Mutations in a minibinder against the Pseudomonas minor curlin subunit

The target was the minor curlin subunit from Pseudomonas.

Target sequence: MNTPTAALLCLLALCVSAGVRADDLMENDDLAPNSADLGELPPPVGQQALIDQNGQVNLALLSQNGQSLLGKIVQSGSNQEAYILQQGSDLMALITQNGSGNAASITQTGSHNRAQISQNGNNNDASIEQAGTGLQSAVSQSGNGMSVSVKQYR

Starting binder sequence: SSVHIKIDVKDIVDSYLKVELRDDGYVYIYYRARDKNGKIVTVYLKLPYTPGKELTVTVREGDGVYLDVKIN

Predicted complex (target, then binder):
Amino acid sequence: MNTPTAALLCLLALCVSAGVRADDLMENDDLAPNSADLGELPPPVGQQALIDQNGQVNLALLSQNGQSLLGKIVQSGSNQEAYILQQGSDLMALITQNGSGNAASITQTGSHNRAQISQNGNNNDASIEQAGTGLQSAVSQSGNGMSVSVKQYR
Amino acid sequence: SSVHIKIDVKDIVDSYLKVELRDDGYVYIYYRARDKNGKIVTVYLKLPYTPGKELTVTVREGDGVYLDVKIN
Repeated sequence: MNTPTAALLCLLALCVSAGVRADDLMENDDLAPNSADLGELPPPVGQQALIDQNGQVNLALLSQNGQSLLGKIVQSGSNQEAYILQQGSDLMALITQNGSGNAASITQTGSHNRAQISQNGNNNDASIEQAGTGLQSAVSQSGNGMSVSVKQYR
Repeated sequence: SSVHIKIDVKDIVDSYLKVELRDDGYVYIYYRARDKNGKIVTVYLKLPYTPGKELTVTVREGDGVYLDVKIN
């Protein structure tokens, strides 16, 4: 009787040091960092909180404690929720929601962290939690009824 | 389903994680990290994903890099 004690599906990590053609190896367009991502931007000046809401019944909450912080929430549509909590220094968070019923949350603690959520469609749920230094993440959802939670620790 | 990846690299100074859902039945995950010497490590995952499932992506960077993906 065979007992599947560890159905651990381990994909072998491809280590590409200075592999300048990684984009070609992936075959699926531009998942790599690009100019639209927050990762290459210099530290924010002061504390900046920007909320741009268009539509009906959208909720945005943004809380900052520290220095060199940028939080931005852009909502277009209806019945959407966005939350940013930043505690530390040199942190950037961006939430963009287009559609209805979407929910997004970014929590950053530490320093030199970047987080971005983009939701296009309806009833999508996304969260990013970062705790540490030098962390970058981006979540993109295009469609309906999708749920993702990202957690990064260093 | 779950995927667990360990990369034997230390002293990460910055890292990038992108999780993209394109409404095509898959999730696309891209991870890139740089160590103190400028060495780059990269992971790309394309996993089946059905709307309504909960996707959790966890990255821990310390004595190695641990990337865990769980779809429920």

All structures and binding outcomes described here were predicted by computation, and none came from an experiment.

Round 1 mutated binder leucine 17 to aspartate and tyrosine 44 to proline, and computed binding went down. Leu17, in strand 2, had made backbone hydrogen bonds with target Gln136 and Ala138 and rested against Ser137 and Gln152. Binder Tyr44, in strand 4, had contacted target Met26 and Leu31. The variant could not be placed reliably, and either mutation might have been responsible.

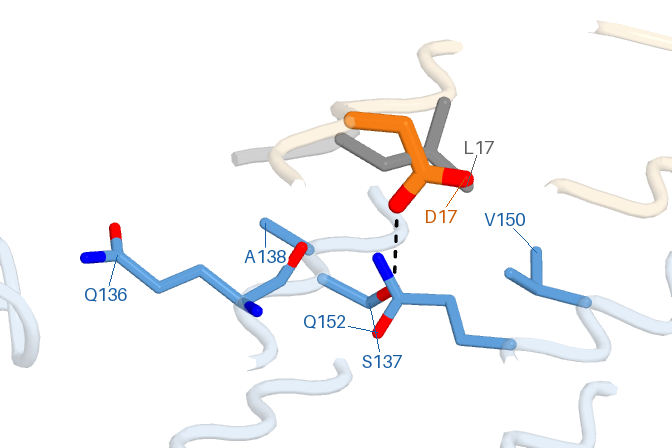
Leucine 17 to aspartate, with the old side chain gray, the new one orange, and target residues including Ser137 and Gln152 blue. Dashes in these pictures mark polar contacts in a single prediction; some don't hold up in repeat predictions, and the text doesn't count them.

In round 2, tyrosine 44 to proline alone sent computed binding sharply up, and this variant became the running best. Pro44 kept neither contact with target Met26 and Leu31, and the binder shifted. Removing the ring may have allowed a better placement, although the contacts did not show how. The result implicated Asp17 in the previous loss, perhaps because it put a charge where nonpolar packing was needed.

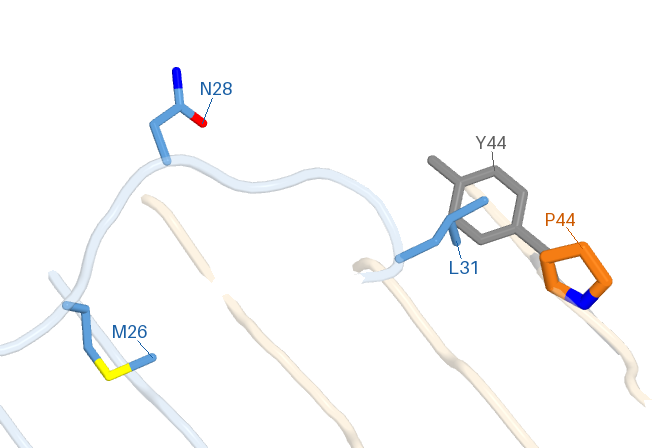
Tyrosine 44 to proline, with target Met26, Asn28 and Leu31.

Round 3 combined tyrosine 16 to histidine with valine 19 to tyrosine. Computed binding fell steeply. Tyr16 had leaned on target Pro33 and Gln136, while binder Val19 paired with the target backbone at Ala138 and Ser140 and touched Val150. A bulky ring might not fit there, but no dependable pose emerged and the mutations were not separated.

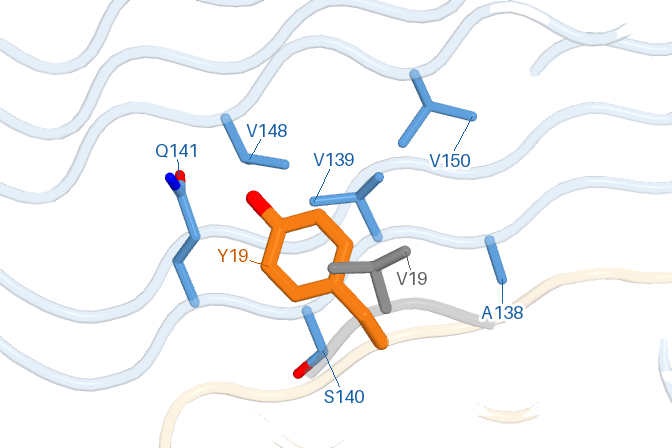
Valine 19 to tyrosine, overlaid on the earlier pose, with target Ala138, Ser140 and Val150.

With isoleucine 5 to leucine and lysine 53 to arginine in round 4, computed binding went up, and both were carried forward. Binder position 5 had no consistent target contact before or after, and position 53 only grazed target Ser147 with either side chain. The contacts did not explain the gain.

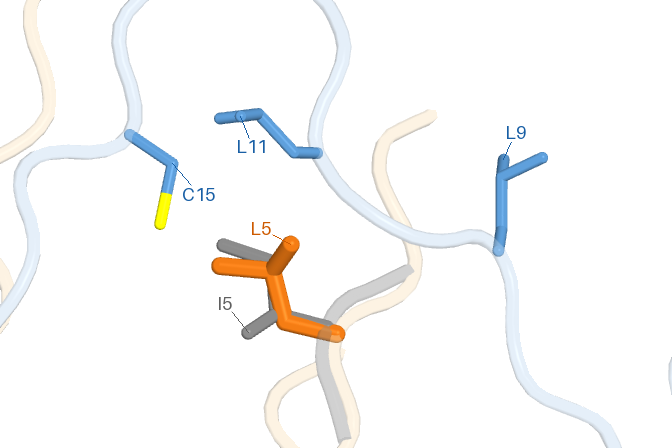
Isoleucine 5 to leucine, with the old binder overlaid on the new pose beside target Leu9, Leu11 and Cys15.

Round 5 introduced leucine 55 to glutamine and glutamate 61 to leucine, and computed binding dropped far below the running best. In strand 5, Leu55 had packed against target Val148, and binder Glu61 had formed a salt bridge with target Arg154. The variant had no reliable placement. Making a nonpolar contact polar or removing the complementary charge could each have contributed.

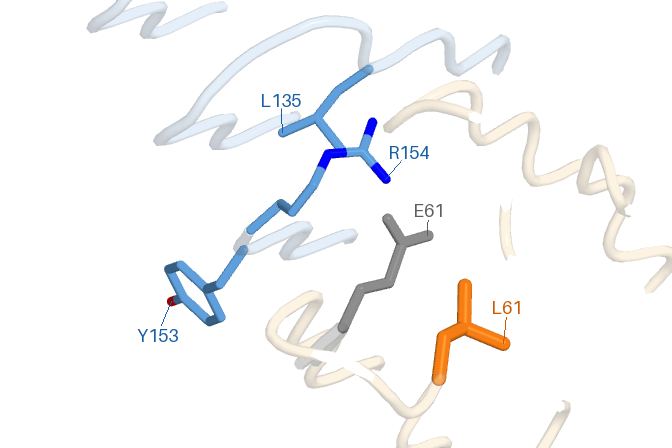
Glutamate 61 to leucine, overlaid on the earlier pose, with target Leu135, Tyr153 and Arg154.

Threonine 56 to isoleucine, in round 6, left computed binding essentially unchanged and was not kept. Both side chains merely brushed target Ser149, and both are beta-branched and suit a strand, which may explain the tolerance.

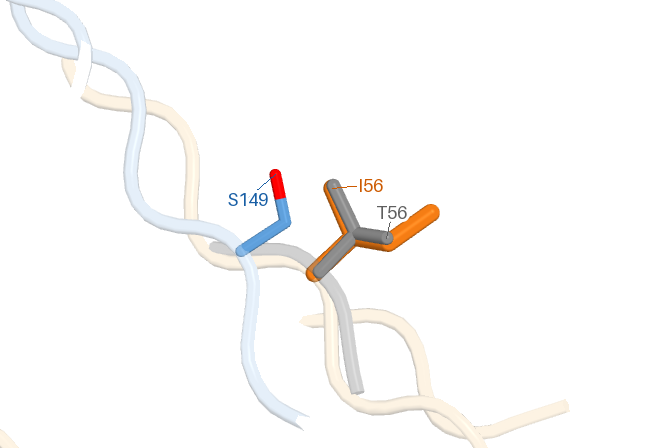
Threonine 56 to isoleucine, with target Ser149.

Round 7 paired valine 9 to arginine with proline 44 to tyrosine. Computed binding went down. The binder shifted, its restored Tyr44 meeting target Asn28 and Leu31, and its Arg9 grazing target Ala7 where valine had made no lasting contact. The loss was consistent with undoing round 2, though Arg9 may have contributed.

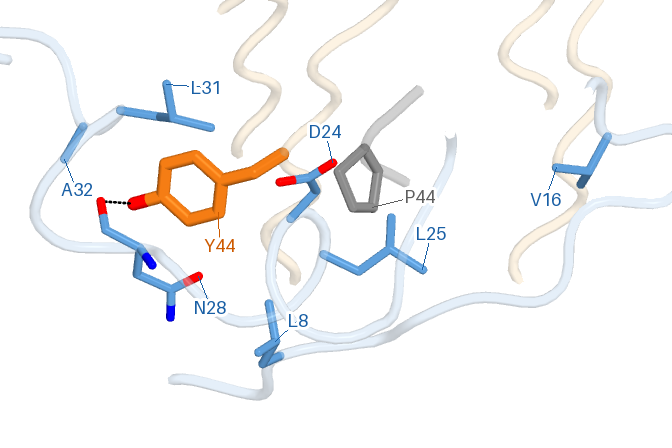
Proline 44 to tyrosine, with target residues including Asn28 and Leu31.

In round 8, arginine 32 to lysine brought computed binding down sharply. Arg32 had only lightly touched target Pro33, and lysine made no steady contact. Elsewhere, backbone hydrogen bonds were lost between binder Ser15 and target Gly134 and between binder Glu61 and target Tyr153, although Ser15 gained a bond to target Gln152. Arginine may therefore have supported the strand pairing indirectly, in a way that positive charge alone could not.

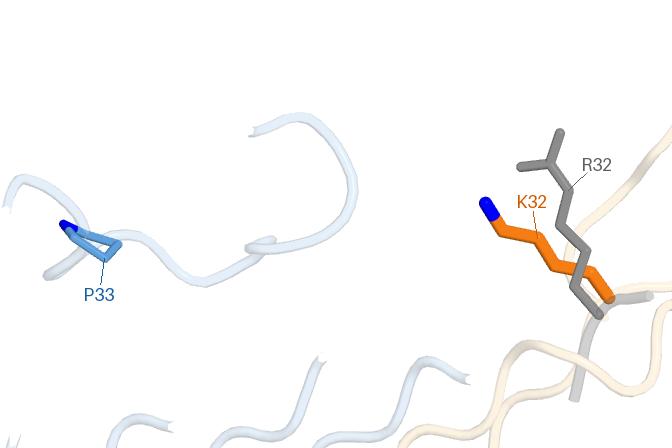
Arginine 32 to lysine, with target Pro33.

Round 9 changed proline 51 to alanine and glycine 52 to alanine, with a large fall in computed binding. Pro51 had rested on target Met146, and binder Gly52 had shared a backbone hydrogen bond with target Gly145. No trustworthy pose remained. Proline restricts the backbone and glycine permits unusual bends, so the alanines may have disturbed the loop's shape.

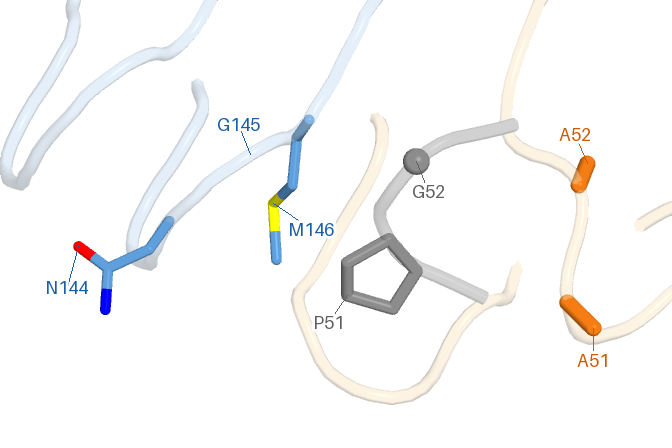
Proline 51 to alanine and glycine 52 to alanine, overlaid on the earlier pose, with target Asn144, Gly145 and Met146.

Serine 15 to proline and proline 44 to tyrosine lowered computed binding in round 10. Pro15, lacking an amide hydrogen, lost serine's backbone bond to target Gly134, but kept the one to Gln136 and lay against Gly134 and Leu135. Binder Tyr44 again met target Leu31, and binder Tyr16 gained a hydrogen bond to target Asp37. Either mutation could have caused the decline.

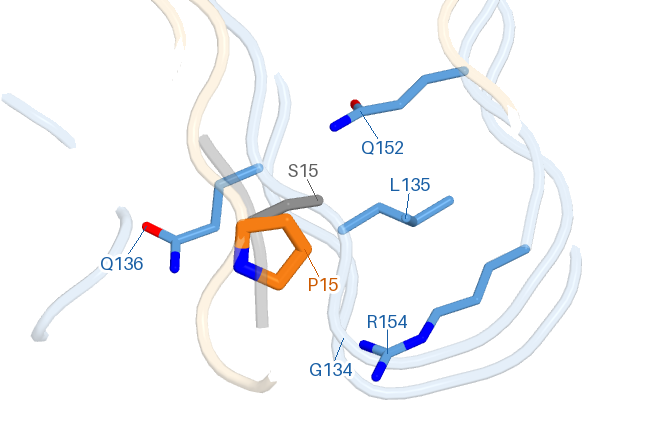
Serine 15 to proline, with target residues including Gly134, Leu135 and Gln136.

Round 11 mutated lysine 6 to arginine and valine 57 to proline, and computed binding went down markedly. Neither residue at position 6 held a target contact. Val57 had made backbone bonds with target Ser149 and Lys151, whereas proline lost both and simply rested on Val150. The binder shifted, and its Thr58 left target Lys151. Interrupted strand pairing was the likelier cause.

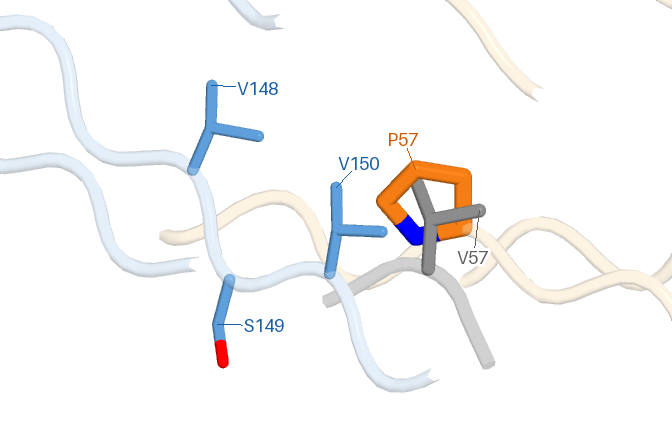
Valine 57 to proline, with target Val148, Ser149 and Val150.

After proline 44 to tyrosine and threonine 56 to isoleucine in round 12, computed binding declined. Tyr44 regained contact with target Leu31, while binder position 56 still only brushed target Ser149. Because Ile56 alone had been neutral, the loss pointed to Tyr44, despite its added contact.

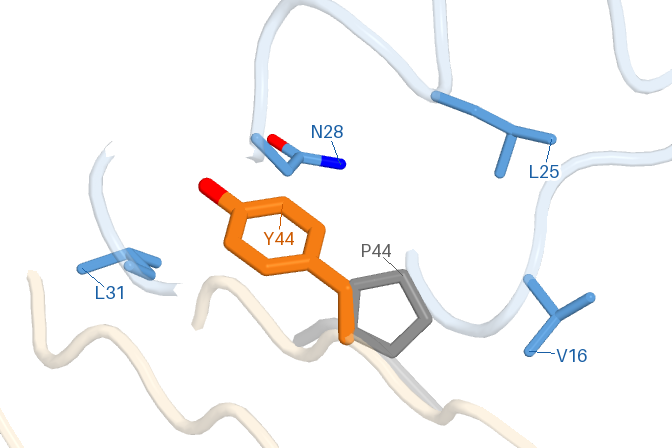
Proline 44 to tyrosine, with target Val16, Leu25, Asn28 and Leu31.

Round 13 joined arginine 22 to alanine with leucine 55 to phenylalanine. Computed binding dropped steeply. Arg22 had only skimmed target Asp29, Leu31 and Ser142, whereas binder Leu55 paired with target Ser147 and Ser149 and packed against Val148. Phenylalanine may have been too large for that site, but the variant's placement was uncertain and a role for Arg22 could not be excluded.

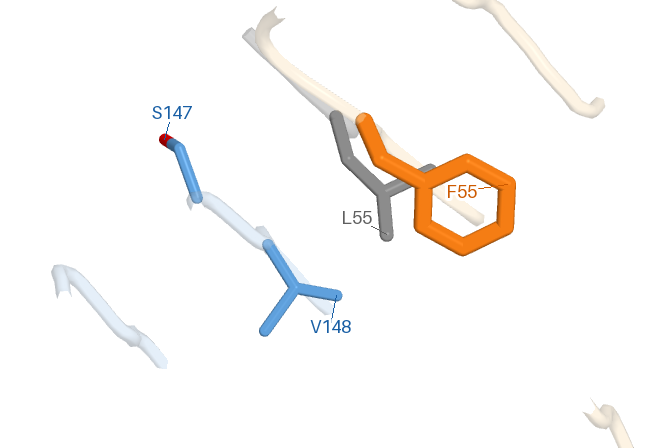
Leucine 55 to phenylalanine, with target Ser147 and Val148.

In round 14, isoleucine 12 to valine and glutamate 61 to aspartate raised computed binding, and both entered the running best. Ile12 had scarcely reached target Arg154, but Val12 formed a backbone hydrogen bond with it. The shorter Asp61 gave up packing against that arginine while retaining the salt bridge and its backbone bond to target Tyr153. Binder Ser15 also gained a hydrogen bond to Arg154. Together, the smaller side chains may have let the arginine settle among more polar partners.

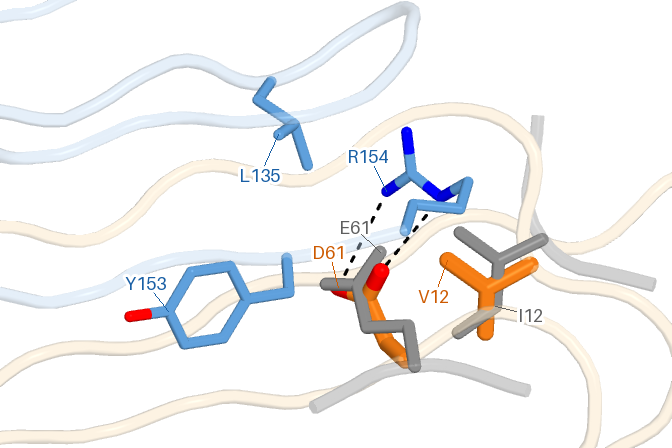
Glutamate 61 to aspartate and isoleucine 12 to valine, with target Leu135, Tyr153 and Arg154.

Round 15 changed aspartate 23 to asparagine, and computed binding held about level, so aspartate stayed. Both residues bonded to the backbone of target Ser142 and lay against Gly143 and Met146, suggesting that the charge mattered little. Binder Tyr16 moved from target Ser35 to Pro33, and binder Tyr28 and Tyr30 picked up target Leu31, without evident benefit.

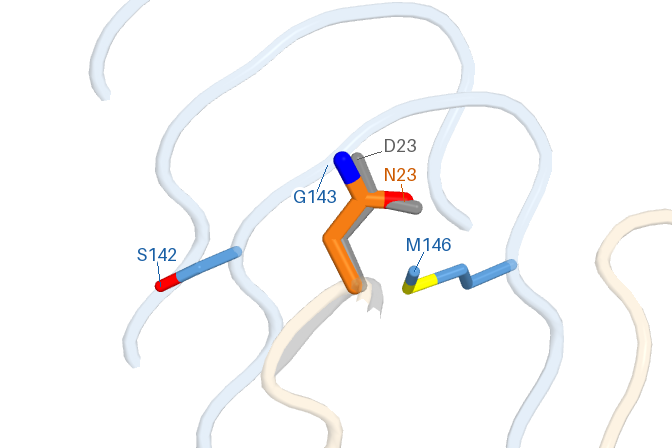
Aspartate 23 to asparagine, with the old binder overlaid on the new pose beside target Ser142, Gly143 and Met146.

Isoleucine 40 to valine and threonine 56 to isoleucine made no appreciable difference to computed binding in round 16, and neither was kept. Position 40 still lacked a stable target contact, and position 56 still grazed target Ser149. Binder Tyr16, Tyr28 and Tyr30 changed contacts as in round 15.

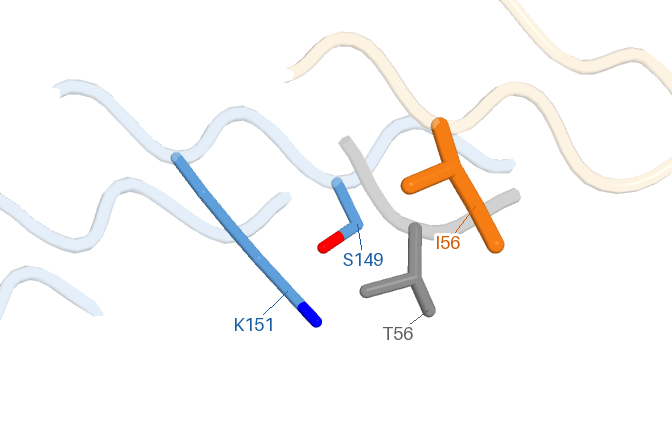
Threonine 56 to isoleucine, with target Ser149 and Lys151.

The best design overall came from round 14 and carried Leu5, Val12, Pro44, Arg53 and Asp61. Its computed binding was far above that of the starting binder, and its interface was predicted with confidence.

Final binder sequence: SSVHLKIDVKDVVDSYLKVELRDDGYVYIYYRARDKNGKIVTVPLKLPYTPGRELTVTVRDGDGVYLDVKIN

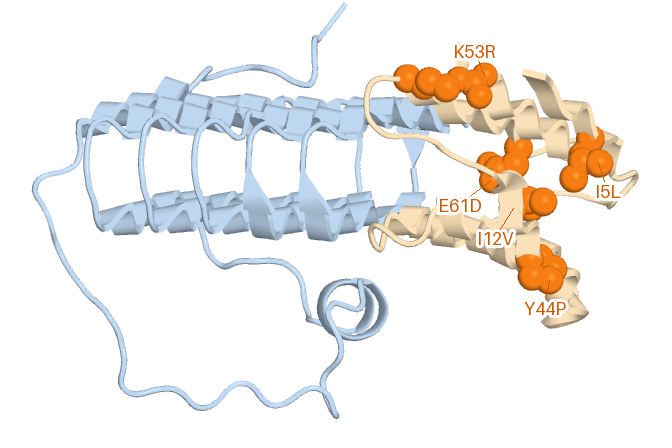
The whole final complex, with the target pale blue, the binder pale orange and side chains that differ from the start as orange spheres.

The predictions favored a binder that paired two strands with the target backbone: binder residues 15 to 23 along target Gly134 to Ser142, and binder residues 55 to 61 along target Ser147 to Tyr153. Within these, they favored moderately sized nonpolar side chains at binder positions 17, 19 and 55, although that evidence came from paired mutations. Binder Leu21, never varied, added packing against target Met146 and Val148. They also favored an acidic residue at binder position 61 facing target Arg154, best as aspartate alongside Val12, and retention of binder Arg32, Pro44 and the Pro51–Gly52 loop. Binder positions 23, 40 and 56 tolerated similarly shaped replacements. The changes to avoid, by these predictions, were tyrosine at 44, lysine at 32 and, with less certainty, proline at the pairing positions 15 and 57, aspartate at 17, aromatic bulk at 19 or 55, and a polar side chain at 55.